# Tuning a helical minibinder against a Jatrophihabitans protein

The starting design was a 75-residue minibinder with four helices, set against an unannotated protein from an uncultured Jatrophihabitans species. Its first helix lay across target strands and glycine-rich loops, while its third and fourth leaned on a target helix.

Starting design: MTEKEIKSEIRRRKTAVKILEVAKNFPDLKELSFEEVHKRFPDVTEEDFNEVLKRLRKVLKRYGKDSSIGKILFN

Target: MSNPSYHVVSFAADFDLGSFDFGEAGYNDWLTRHASASVKAGVCAVYLLIERLPHRERVVGYFAINPTQVVREQAPLSLSRGWPLSVPAWNLGKLAVHVDLRVDKDAQWGRQLLREALETIVRVADVGGGKVIVVDADNPGLLDFYTRNGFKATGNDRDLSLYMKVSTARKAFNS

Predicted structure:
Amino acid sequence: MSNPSYHVVSFAADFDLGSFDFGEAGYNDWLTRHASASVKAGVCAVYLLIERLPHRERVVGYFAINPTQVVREQAPLSLSRGWPLSVPAWNLGKLAVHVDLRVDKDAQWGRQLLREALETIVRVADVGGGKVIVVDADNPGLLDFYTRNGFKATGNDRDLSLYMKVSTARKAFNS
Amino acid sequence: MTEKEIKSEIRRRKTAVKILEVAKNFPDLKELSFEEVHKRFPDVTEEDFNEVLKRLRKVLKRYGKDSSIGKILFN
Repeated sequence: MSNPSYHVVSFAADFDLGSFDFGEAGYNDWLTRHASASVKAGVCAVYLLIERLPHRERVVGYFAINPTQVVREQAPLSLSRGWPLSVPAWNLGKLAVHVDLRVDKDAQWGRQLLREALETIVRVADVGGGKVIVVDADNPGLLDFYTRNGFKATGNDRDLSLYMKVSTARKAFNS
Repeated sequence: MTEKEIKSEIRRRKTAVKILEVAKNFPDLKELSFEEVHKRFPDVTEEDFNEVLKRLRKVLKRYGKDSSIGKILFN
């Protein structure tokens, strides 16, 4: 009996996108209804986590990144000291793991996919620039998840954005 | 950085996303030309294409196909 293998690949519409289930329609619908147009327009880059077995393949995760900028006044003071009025950034717009993988608490698939996303951003920043990684938490659980993984909030409880320097992420992969 | 330099950096990151999208259809990056990218994305300038492609080649040479960007381009 073979074990599944897992691969991060560039988005393509010919993958079975309907096999992905985050457990919330918004994340499922974004992948099936919006990702292709965004990629074709060059607005964002999307990457899929593919579970592969000899007789089946399915989408079990994804993340999306897009270029943006961060206004100094919106960023945490610990990060924004010495910045110009705004700095080039990468937005981690979506990061999602299939419900089936989340039941395996020991594997921590969310953290593993986040690490893949962060390394991807670091390498894309080496190509296109960018100093900061931004993510918007949709809820308190995601806020806690990103905080535990090295992102910093502003301290304003109405602001769900979290921030990490690209330099901080790079150290995690080169140390 | 000035506002002009910030806008230029934003443009280059957008160019990077667009080049990565086109590059997945070109297993040999020597075959990836400005004309191929510009045909798909007319707002990409030749200056930005040249700078981003130069950086992409350096990243691939330094970190290899086992890096995240290598795995994405060659898988």

All structures here were modelled, so every effect on binding is a prediction rather than a measurement. Each trial made one mutation in the working design, the best one up to that point.

## The Gly42 loop and the target helix

The first trial, K18S, shortened a helix 1 lysine that rested against target Gly42. Predicted affinity fell sharply relative to the starting design, and the variant had no reliable placement on the target. Serine probably lacked the reach to cover this loop as lysine's long carbon chain had. Lys18 stayed.

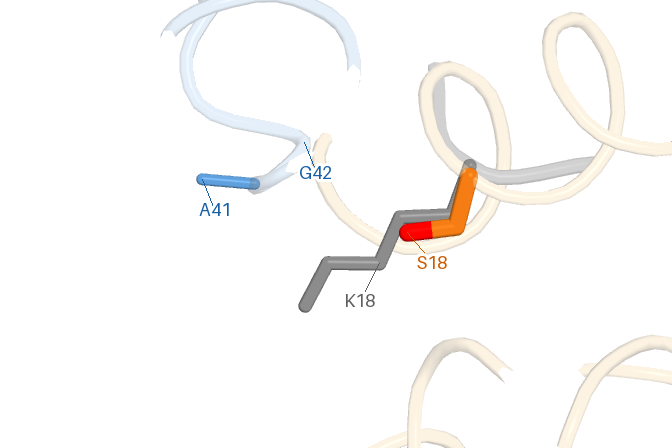
K18S beside target Ala41 and Gly42, with the old side chain gray, the new one orange and target residues blue. These views use one predicted model apiece and draw its polar contacts as dashes; a bond that most other predictions lack is treated as absent in the text.

R55I replaced a helix 3 arginine that lay against target Val127 and hydrogen-bonded to its backbone. Modelled binding trailed far behind that of the working design, with no convincing bound arrangement. Isoleucine suits a valine neighbour in principle, but it is shorter and its side chain cannot donate a hydrogen bond, either of which may have mattered.

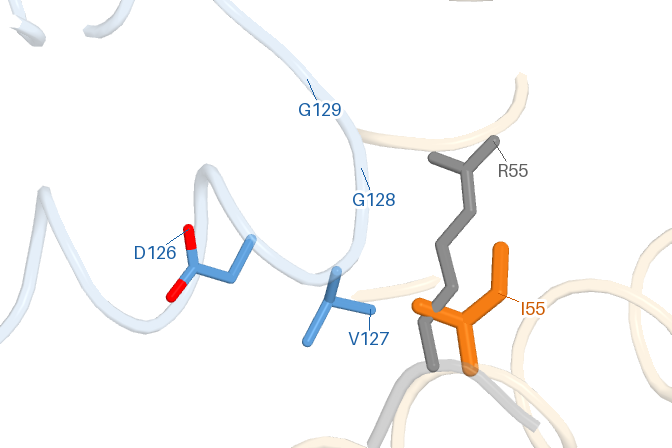
R55I with target Asp126, Val127, Gly128 and Gly129.

V59D put an acid on helix 3 where valine had touched target Arg123, Asp126 and Val127. According to the model, it probably lowered affinity a great deal, and the binder's position became uncertain. A carboxylate would plausibly be repelled by Asp126 and costly to strip of water beside Val127.

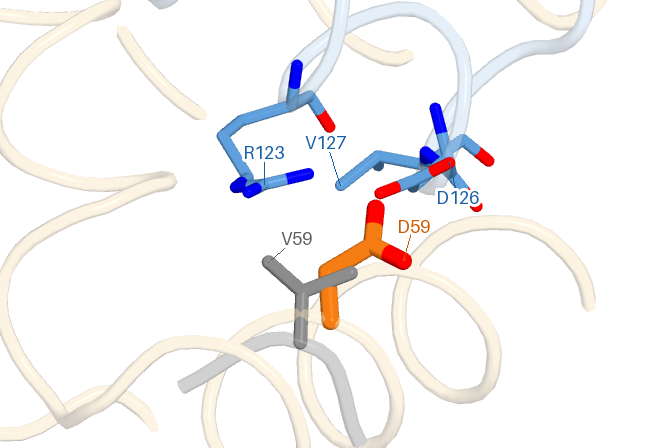
V59D laid onto the earlier design's pose, near target Arg123, Asp126 and Val127.

S68A removed the hydroxyl from a helix 4 serine that hydrogen-bonded to target Glu119 and also touched Thr120. Predicted binding went up, and the mutation was kept. Alanine sat against target Glu119 and Arg123. Elsewhere, binder Ile6 reached target Pro84, while binder Val59 lost touch with Arg123. Alanine's stronger preference for helices may have outweighed the lost hydrogen bond.

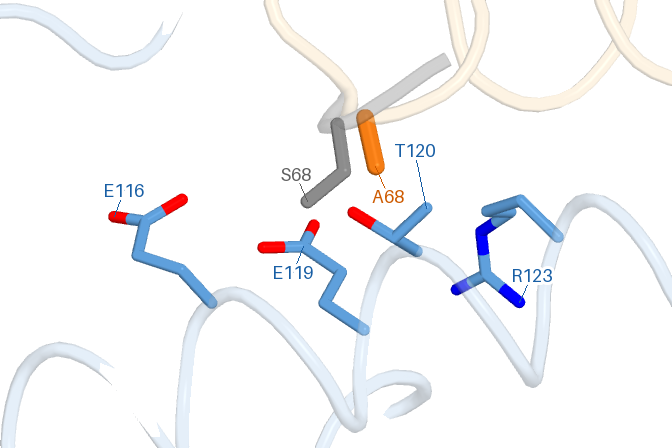
S68A among target Glu116, Glu119, Thr120 and Arg123.

## The binder loop and the target's strands

F41I changed a binder loop phenylalanine that covered target Ala41 and Gly42. Compared with the working design, now carrying Ala68, it was predicted to reduce affinity severely. No dependable complex emerged. A flat ring can lie across the exposed backbone of such small residues, which a shorter, branched isoleucine probably could not do.

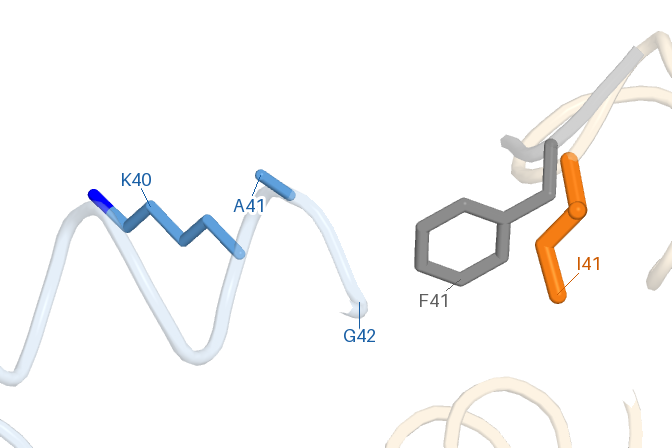
F41I superimposed on the earlier design's pose, beside target Lys40, Ala41 and Gly42.

V17H altered a helix 1 valine nestled among target Cys44, Pro67 and Trp90. With histidine introduced, the computed verdict was major impairment, and the binder could not be placed with confidence. The larger, polar ring was likely a poor match for this hydrophobic patch.

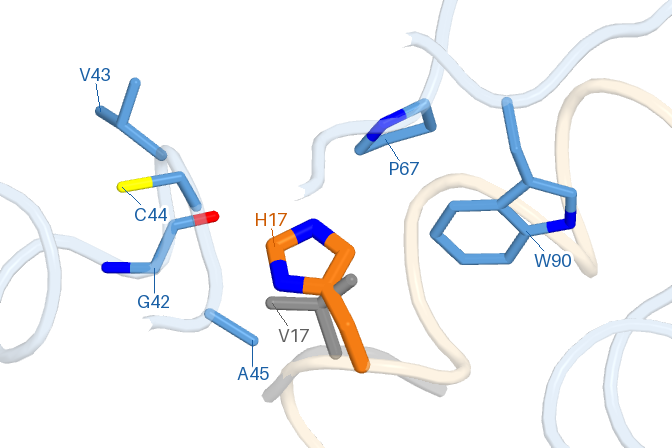
V17H with target residues including Cys44, Pro67 and Trp90.

## Helix 4

I72Q replaced an isoleucine that leaned on target Tyr47 and used its backbone to hydrogen-bond to target Ser10. For this variant, predicted affinity fell. Glutamine instead touched and hydrogen-bonded to target Arg123. Farther off, binder Lys18 left Gly42, and binder Arg40 lost a hydrogen bond to the backbone of target Lys40. The new polar contact apparently did not repay these losses and the missing packing against Tyr47.

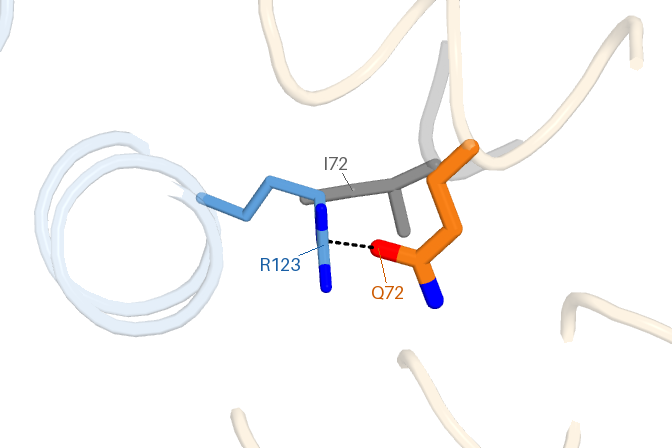
I72Q near target Arg123, with the old binder laid onto the new pose.

A68D added a charge where alanine met target Glu119 and Arg123. Its computed binding trailed that of the working design. Aspartate held no lasting contact with the target, perhaps because Glu119 repelled it, and it is also a poorer helix former. Ala68 stayed.

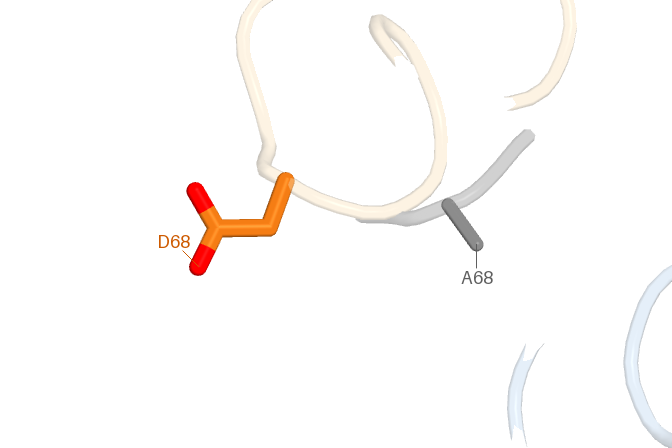
A68D, with the old binder overlaid on the new pose and no target residue close enough to draw.

## Polar contacts on helices 1 and 3

I10Q exchanged a helix 1 isoleucine that touched target Gln69. Per the model, it probably boosted affinity, and it joined S68A in the working design. Glutamine kept the Gln69 contact, added a hydrogen bond to it and reached target Pro88. Pairing one amide with another, without giving up packing, likely explained the gain.

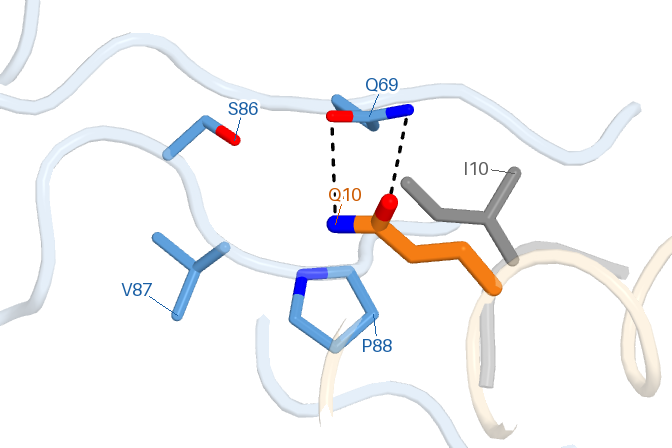
I10Q with target Gln69, Ser86, Val87 and Pro88.

Y63K swapped out a helix 3 tyrosine lying against target Arg123. Predicted binding went down steeply, leaving no trustworthy pose. An aromatic ring can pack well along arginine, whereas lysine probably set one positive charge against another.

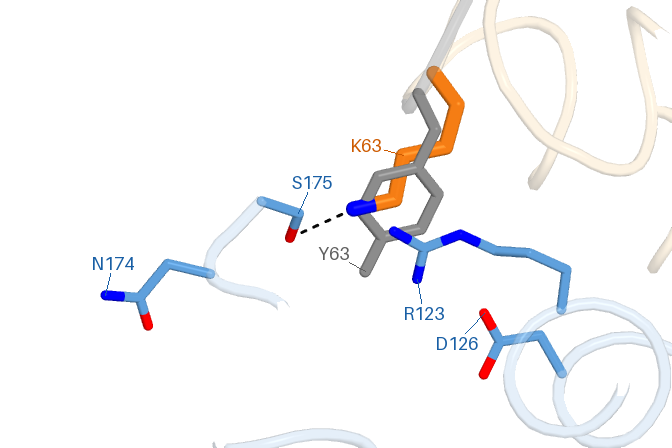
Y63K near target Arg123, Asp126, Asn174 and Ser175.

## Helix 1 at the glycine-rich loop

E9V replaced a glutamate that only grazed target Gly128 and Gly129. It was predicted to reduce affinity compared with the working design. Valine settled against target Pro88 and Gly129, and binder Ile72 picked up target Thr120, but binder Arg40 lost its hydrogen bond to the Lys40 backbone. These mixed changes did not clearly explain the result. Glu9 stayed.

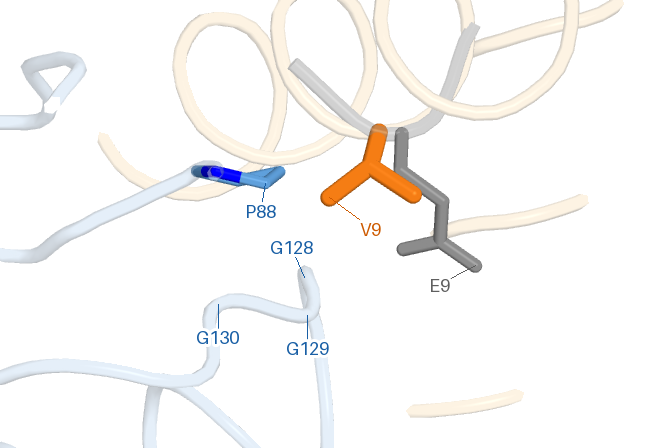
E9V beside target Pro88, Gly128, Gly129 and Gly130.

R13M changed an arginine that hydrogen-bonded to the backbones of target Thr68 and Ala89 and pressed against Pro88, Trp90, Gly128 and Gly129. The modelled verdict was a large improvement, and the mutation was carried forward. Methionine fitted among target Pro67, Pro88, Ala89, Trp90, Gly129 and Gly130, and the existing main-chain hydrogen bond with Gly128 survived. Binder Glu9 also gained a salt bridge to target Lys131. This largely nonpolar site seemed to prefer a flexible, uncharged chain, with arginine's hydrogen bonds perhaps never fully paying for burying its charge.

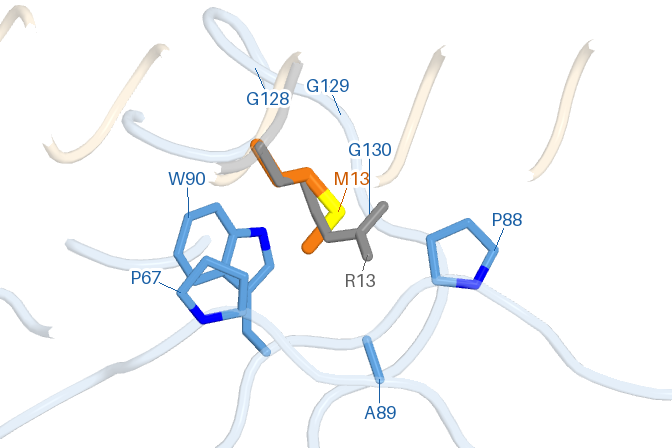
R13M among target Pro67, Pro88, Ala89, Trp90 and Gly128 to Gly130.

## Contacts near target Val127 and Ser10

V59S put a small polar residue where valine touched target Asp126 and Val127. Predicted affinity stayed about level with that of the working design, which now held Gln10, Met13 and Ala68. Serine merely brushed target Arg123 and Val127. This suggested that aspartate's charge, more than lost valine packing, had caused the earlier drop, although that trial used a different background. Val59 was retained.

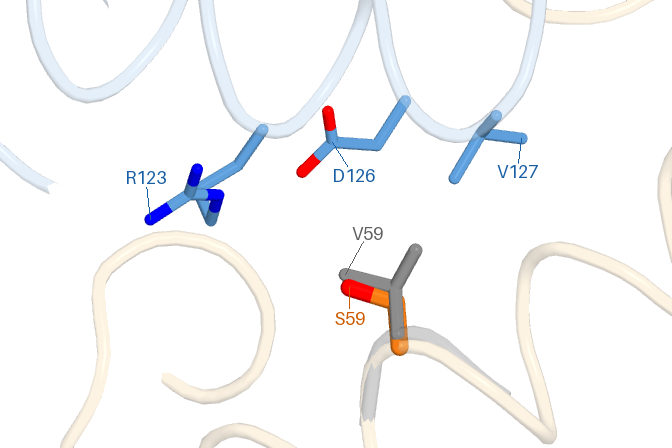
V59S with target Arg123, Asp126 and Val127.

K24V shortened a helix 1 lysine that touched target Ser10 and hydrogen-bonded to the backbone of Phe11. Modelled binding resembled that of the working design. Valine hardly reached Ser10. Binder Glu21 and Ala68 gained contacts with target Val39 and Thr120, respectively, while binder Ile69 lost Arg123. Gains and losses may have cancelled, and Lys24 stayed.

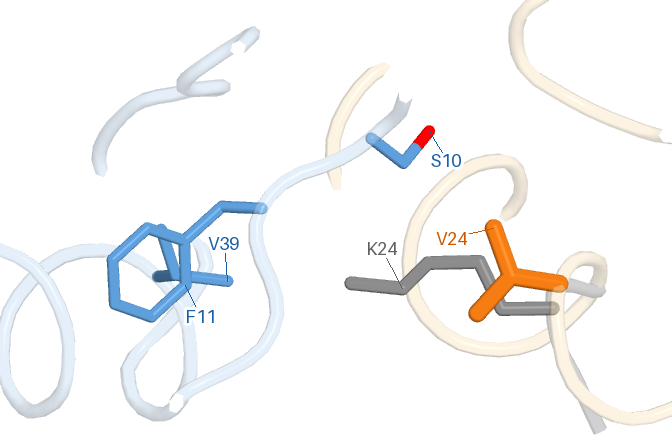
K24V near target Ser10, Phe11 and Val39.

## The site around target Pro88 and Trp90

M13K placed a lysine where methionine contacted target Pro67, Pro88, Ala89, Trp90, Gly129 and Gly130. By the model's account, it probably lowered affinity greatly, and no well-defined complex formed. Lysine is about as slender and flexible as methionine, so its charge was the likely problem.

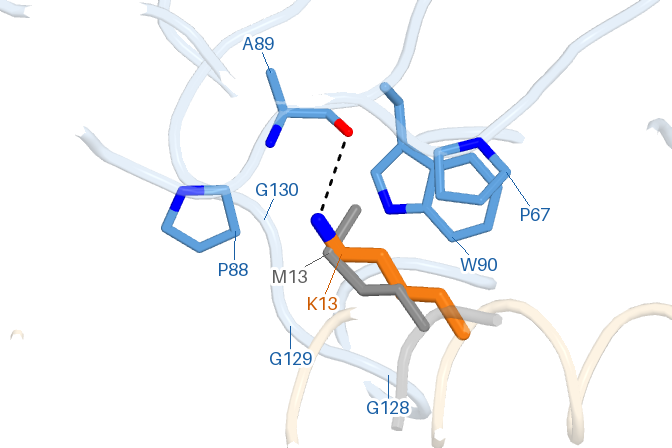
M13K with target Pro67, Pro88, Ala89, Trp90 and Gly128 to Gly130.

M13W put a bulky aromatic in place of the same methionine, between the target's prolines and glycine loop. Computed binding went far down. Tryptophan touched target Pro67, Thr68, Gln69, Pro88 and Trp90 and kept the main-chain bond to Gly128, but no longer lay against Ala89, Gly129 or Gly130. Binder Met1 also lost target Lys131, and binder Ile6 lost Pro88. The rigid ring probably fitted poorly and nudged the start of helix 1 away.

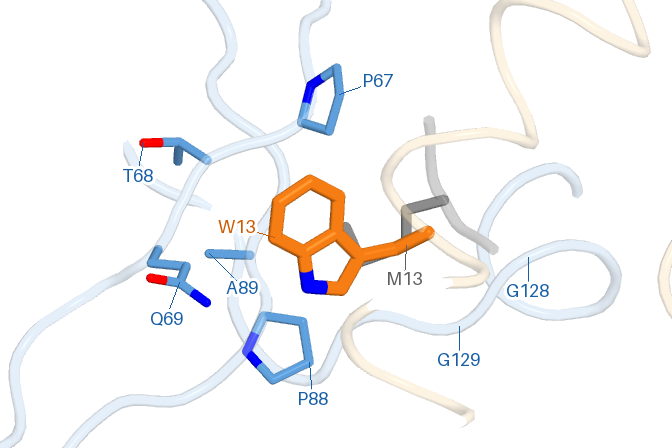
M13W among target residues including Pro67, Thr68, Gln69 and Pro88.

## What the target wants

The best design overall carried I10Q/R13M/S68A. It was predicted to bind far better than the start, with a confidently modelled interface.

Final design: MTEKEIKSEQRRMKTAVKILEVAKNFPDLKELSFEEVHKRFPDVTEEDFNEVLKRLRKVLKRYGKDSAIGKILFN

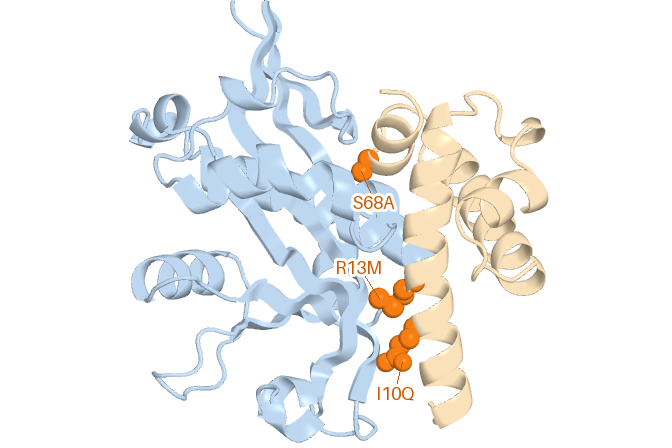
The final complex, with the target pale blue, the binder pale orange and the I10Q/R13M/S68A side chains as orange spheres.

The predictions favored a nonpolar center on binder helix 1, with flexible methionine at 13 and compact valine at 17 against target Pro67 and Trp90. Around it, they favored glutamine at 10 to pair with target Gln69, glutamate at 9 near Lys131, and long Lys18 and aromatic Phe41 over target Gly42. On helices 3 and 4, they preferred arginine at 55 against target Val127, tyrosine at 63 against Arg123, alanine at 68 beside Glu119 and hydrophobic isoleucine at 72 on Tyr47. Binder positions 24 and 59 were more forgiving, accepting valine and serine, respectively.

The predictions argued against charge or a bulky ring at 13, a polar ring at 17, acids at 59 or 68 beside the target's own acids, and lysine at 63 facing its arginine. They also disfavored shortening the side chains at 18, 41 and 55, though only one substitute was tried at each.